Q: What are the target and the starting binder?

A: The target is the ATP-cone domain of the transcriptional repressor NrdR from Prochlorococcus marinus: ISVLKKDGSRELFNKDKLVTGISRACEKTTFSREAIIDFVDSIESQIIQDSNKDIKSSQIGELILKGLRKENEVAYIRYASVYRKFNGVKD

The binder is a nanobody: QVQLVESGGGLVQAGGSLRLSCAASGFFFVVATMYWYRQAPGKEREWVAAIRALSGSTEYADSVKGRFTISRDNAKNTVYLQMNSLKPEDTAVYYCYVDDDDDYWGQGTQVTVSA

The two are predicted to dock like this:
């Protein structure tokens, strides 16, 4: 899977990077690392199943935020802050 | 386009069991919390059960706790409701629901529990 970044550059889909970012957002919550890994694996599988060989980094961030939104408001806010910093998304 | 299609409803004797399915498409199912609601004749639609995407945690209305089990199969984009020890008061149209930037409802499947 190729990820198109906002600056036009590309990188490979990196599960470890996503798990790390989500884990930081979920600190002091009840979410296990195993649940976070399963969540990222499920996102990857859905992207492949939908034949999305090229995906924007913004789409990945929005999917993660959607998943966190109903789970834990603090984790959602923390991830949104990190997501915007790394992807250059401004309000 | 978001689609939710329920199936598995029918007529069953009190004390019996039934398993409902909801096939989902048109959104990223794997990041969505999925819900079951029901509506009995002459009553307002009421929440029955929910299953979260990340944690996998489940929640149930008090009236169905211990009898109903919600589950999901992300590979099939499908959510299930296993209904055991059915009572006549469980008679209703059962709806699958998701909040994906808007409210989306399935067409519903009829469950009828005879005494």

Q: Where is the site?

A: On a mostly helical target surface, where hydrophobic F31, F39, I43, I47, L63 and L68 lie among polar S42 and Q46 and charged D50, K66, K70 and E71. Numbering is sequential along each chain. All structures and binding effects here come from computation, not measurement. The starting nanobody, our first running best, has no reliably modelled pose.

Q: Does R52K+L54I render the binder less effective at binding the target?

A: No, it is predicted to be more effective, and becomes the running best. A pose emerges, with both CDR2 residues touching target E71, I54 also through a backbone hydrogen bond. I54 nestles against target F31, F39, G67 and L68, a greasy patch that plausibly suits it, though either mutation could be responsible.

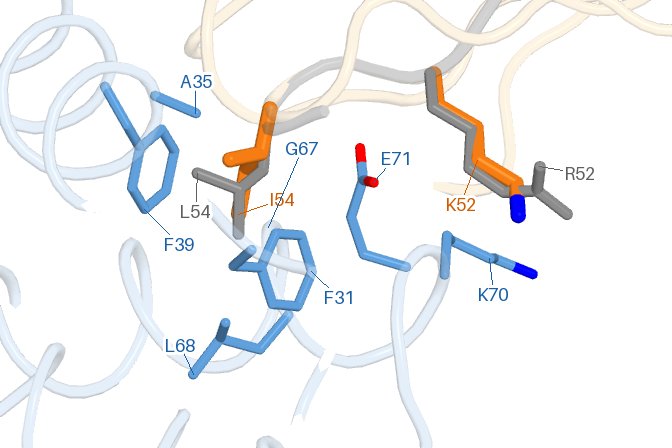
L54I and R52K near target F31, F39, L68 and E71, with old side chains gray, new ones orange and target residues blue. Only one of the repeated predictions is pictured each time, with dashes for its possible hydrogen bonds; the text counts only contacts that most of the models share.

Q: Relative to the running best, would I54T+D99N be expected to raise or lower binding?

A: Lower it greatly, most likely. No dependable pose remains. Threonine brings a hydroxyl to I54's hydrophobic patch, while asparagine removes the charge that CDR3's D99 pairs with target K70. Either could hurt.

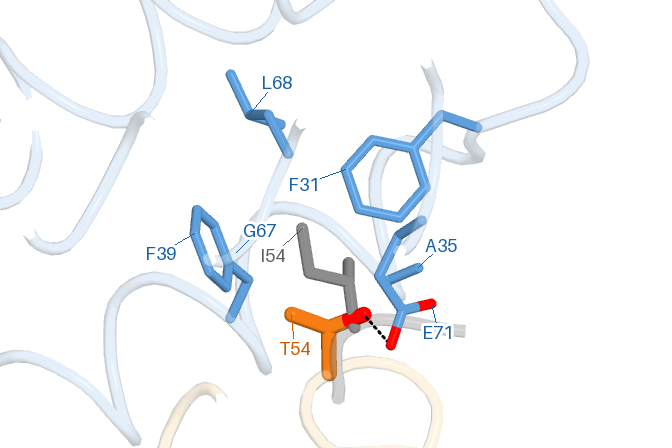
I54T with target F31, F39, L68 and E71.

Q: With S57A, does the binder become less sticky?

A: No, it is predicted to be about equally sticky, so S57 stays. Neither residue at this CDR2 position holds a lasting target contact, which suggests the hydroxyl is dispensable.

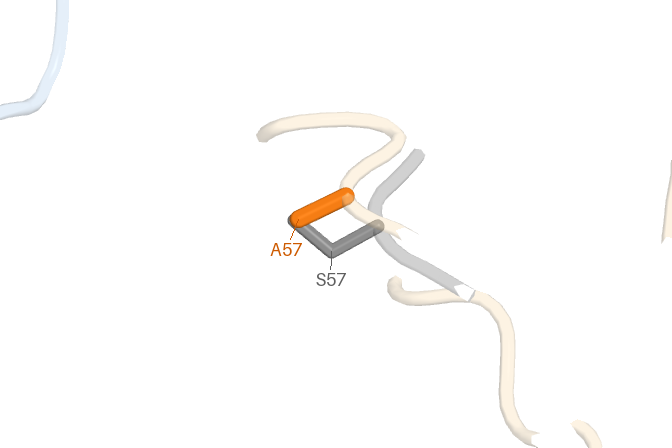
S57A, with no target residue close enough to draw.

Q: What happens to binding when the binder carries G56K+D103E?

A: Binding probably improves, and both mutations join the running best. Neither position 56 in CDR2 nor 103 in CDR3 touches the target steadily, before or after, so contacts leave the gain unexplained.

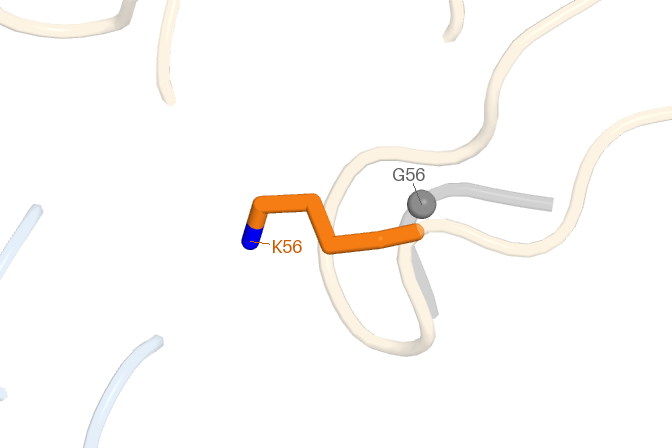
G56K, with no target residue near enough to show.

Q: How does F28Y+F29I compare with the running best?

A: It probably underperforms. In CDR1, F28 rests on target Q46, I47 and L63; tyrosine gives up I47 and hydrogen-bonds to target D50. Position 29 loses a glancing contact with target Q46, and binder V31 leaves target F39 and I43. The new polar contact may be poor compensation for hydrophobic packing.

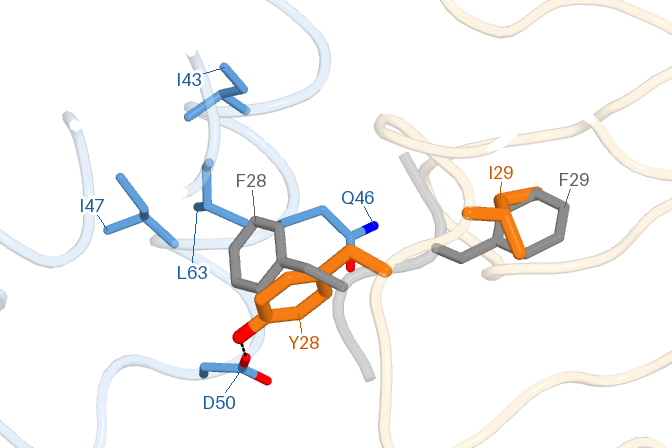
F28Y and F29I with target Q46, I47, D50 and L63.

Q: If we introduced Y35F+D101K, should we expect the binder to improve?

A: No, expect a decline. CDR1's Y35 only grazes target K70, and phenylalanine makes no steady contact. CDR3's D101 forms a salt bridge with target K66, whereas lysine makes none and might be repelled. Some CDR1 packing also disappears, and the two mutations' effects cannot be separated.

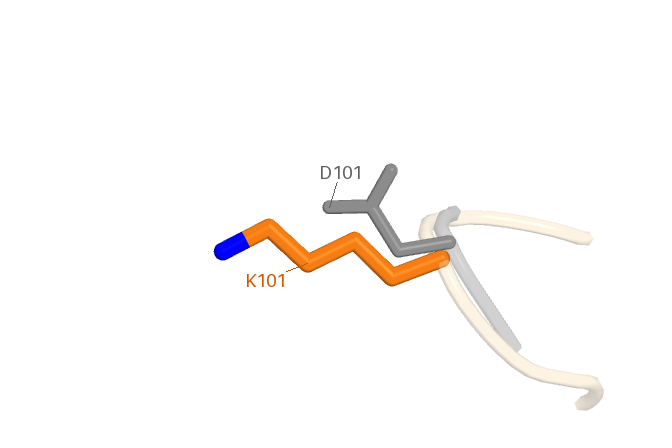
D101K, with the old binder laid onto the new pose and no target residue close enough to draw.

Q: Does I54W make the binder less effective?

A: Yes, far less effective, by prediction. Tryptophan keeps target F39, L68 and E71, reaches I22 and I36, and hydrogen-bonds to the A35 backbone, but loses F31 and G67. Since this mutation comes alone, the patch appears to prefer isoleucine's compact shape to a bulky ring.

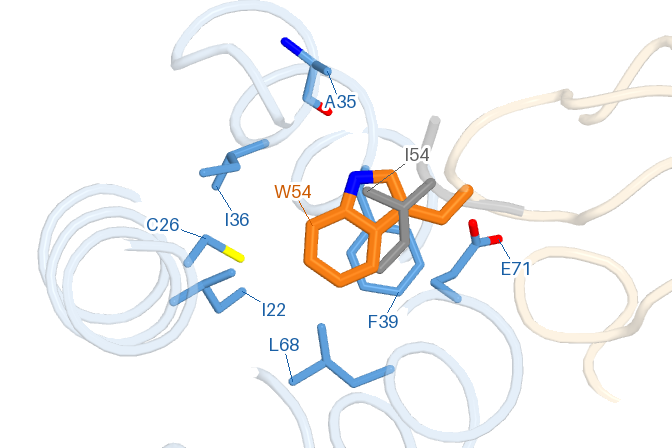
I54W with target I22, A35, I36, F39, L68 and E71.

Q: Would A32L be expected to raise or lower binding?

A: Raise it greatly, most likely, making this the running best. Alanine at this CDR1 position has no steady contact, but leucine lies against target K66, and binder K52 gains a hydrogen bond to the target's K70 backbone. Lysine's long hydrocarbon stem plausibly offers leucine a nonpolar surface.

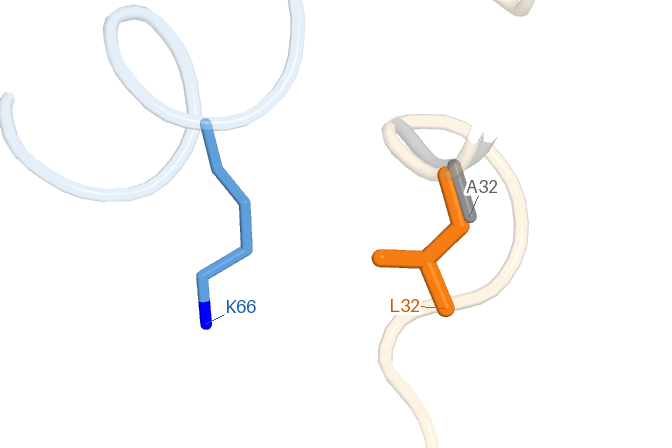
A32L beside target K66.

Q: Is the V31F+T33Y mutant less sticky?

A: Yes, it is modelled as less sticky. In CDR1, V31 fits against target F39, I43, L63 and K66; phenylalanine trades K66 for I64. Position 33 keeps target K70 and adds E71. Despite other new contacts, binder F28 loses target I43 and I47, suggesting that the larger rings displace the loop.

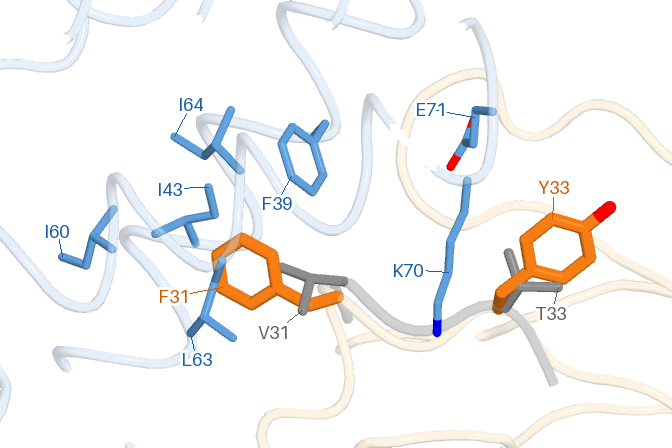
V31F and T33Y with target F39, I43, L63, I64, K70 and E71.

Q: What happens to binding with L32K?

A: It probably deteriorates sharply. Packing on target K66 vanishes, as do binder K52's hydrogen bond and D99's salt bridge to target K70. Lysine is long enough, so its positive charge near the target's lysines is a likely problem.

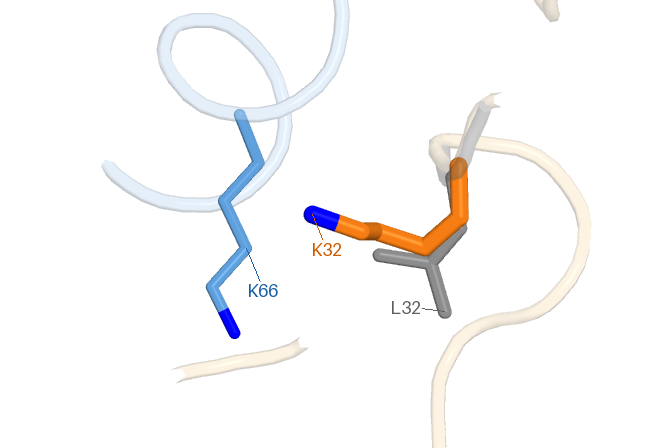
L32K with target K66.

Q: How does V30N+K52H measure up to the running best?

A: It probably falls far short. CDR1's V30 touches target S42, I43 and Q46; asparagine adds hydrogen bonds to S42 and Q46 but abandons I43. Histidine at 52 retains target E71 while losing K70 entirely. The added hydrogen bonds apparently cannot offset these losses.

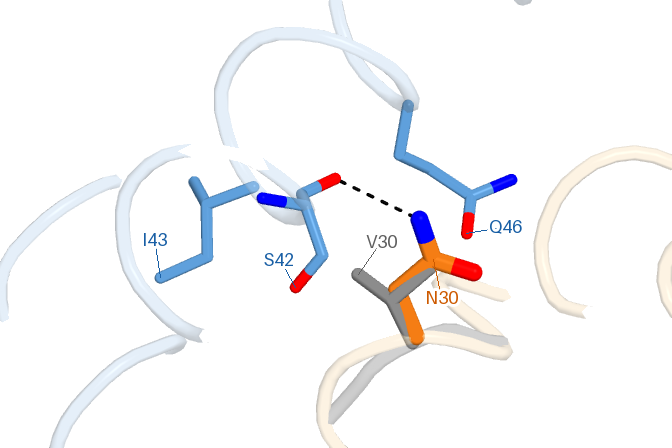
V30N with target S42, I43 and Q46.

Q: Should we expect F29D+V30I to improve the binder?

A: No, expect a steep decline. Aspartate loses F29's faint touch on target Q46, and isoleucine exchanges target S42 for L63. The pose shifts, pulling binder F28 off target I43, Q46 and I47. F29 might help shape the loop, or position 30 might have little spare room.

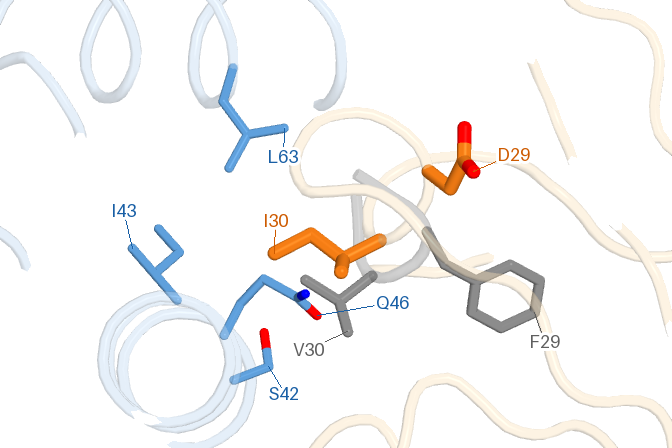
V30I and F29D with target S42, I43, Q46 and L63.

Q: Does D101G leave the binder less effective?

A: No, it is predicted to be about equally effective, and D101 stays. The salt bridge to target K66 disappears, so it seems expendable. The decline with Y35F+D101K therefore more likely reflects the added positive charge or Y35F.

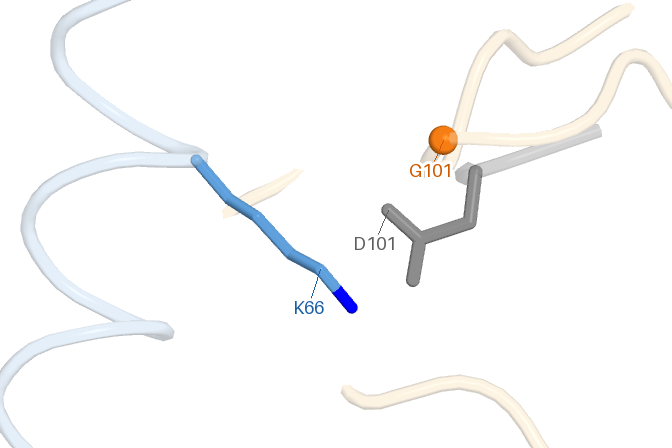
D101G with target K66.

Q: Would F29R+D99S be expected to raise or lower binding?

A: Lower it greatly, most likely. Arginine, like phenylalanine, only brushes target Q46. Serine replaces D99's packing and salt bridge on target K70 with a backbone hydrogen bond. Binder F28 again leaves target I43, Q46 and I47. Both positions may matter, but neither is tested alone.

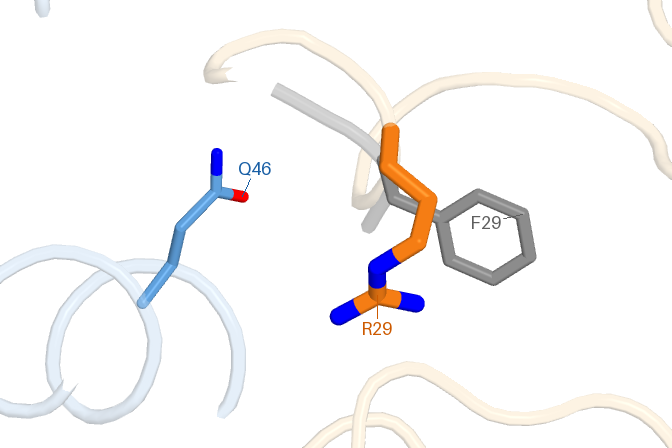
F29R beside target Q46.

Q: With V31L+Y35R, does the binder become less sticky?

A: Yes, much less sticky in the prediction. Leucine retains target F39 and L63 but drops I43 and K66. Arginine loses Y35's slight contact with target K70, and binder L32 and T33 leave the target lysines. Extra bulk at 31 or positive charge at 35 could unseat CDR1.

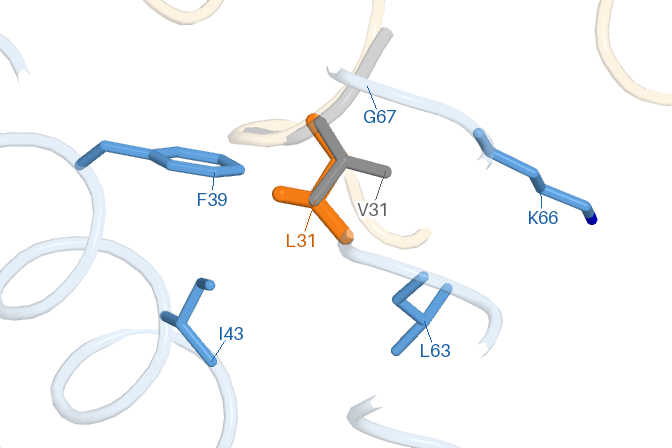
V31L with target F39, I43, L63 and K66.

Q: What happens to binding with K52Y+A53K?

A: It probably deteriorates markedly. Tyrosine keeps target E71 but loses K70, as histidine does. Lysine at 53 in CDR2 preserves alanine's backbone bond to target E71, adding a salt bridge there and hydrogen bonds to the target's G67 and R69 backbones. Yet binder V31, L32 and T33 all lose packing, so local gains may cost the wider fit.

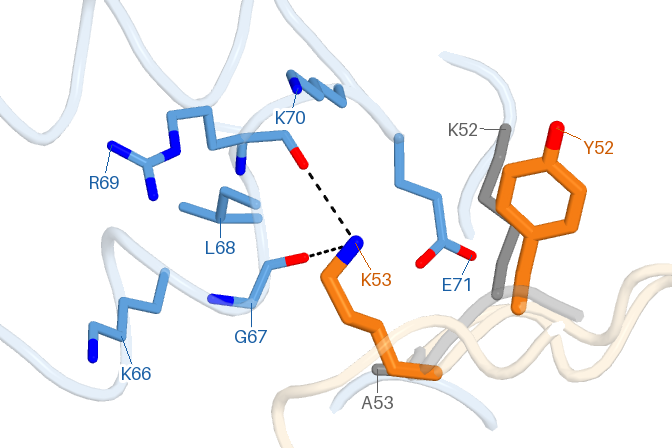
A53K and K52Y with target G67, R69, K70 and E71.

Q: Which design is best overall?

A: The one carrying A32L+R52K+L54I+G56K+D103E, with a confidently modelled interface and far better predicted binding than the start: QVQLVESGGGLVQAGGSLRLSCAASGFFFVVLTMYWYRQAPGKEREWVAAIKAISKSTEYADSVKGRFTISRDNAKNTVYLQMNSLKPEDTAVYYCYVDDDDEYWGQGTQVTVSA

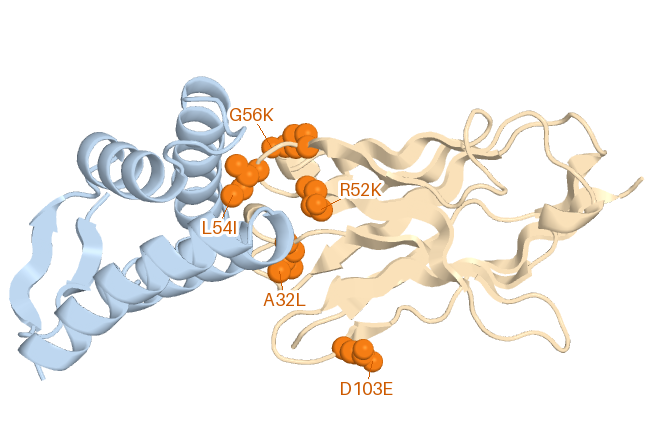
The final complex, with the target pale blue, the binder pale orange and side chains differing from the start as orange spheres.

Q: What does this target want from a binder?

A: The predictions favor closely fitted hydrophobic side chains. In CDR1, that means phenylalanine at 28 against target I43, I47 and L63, small valines at 30 and 31 around target I43, and leucine at 32 on target K66. In CDR2, isoleucine at 54 suits target F31, F39 and L68.

Polar contacts complete the modelled interface. Binder K52 bonds to the target's K70 backbone, the backbone of binder residues 53 to 55 engages target E71, and framework N77 bonds to target Q46. Binder D99 and D100 pair with target K70 and K66 respectively, while D101 and S57 appear replaceable.

The clearest things to avoid are tryptophan at binder position 54 and lysine at 32. Less certainly, since these come from paired mutations, the predictions discourage enlarging 31, replacing F29 or K52, neutralizing D99, adding positive charge near the target's lysines, and trading hydrophobic packing for hydrogen bonds.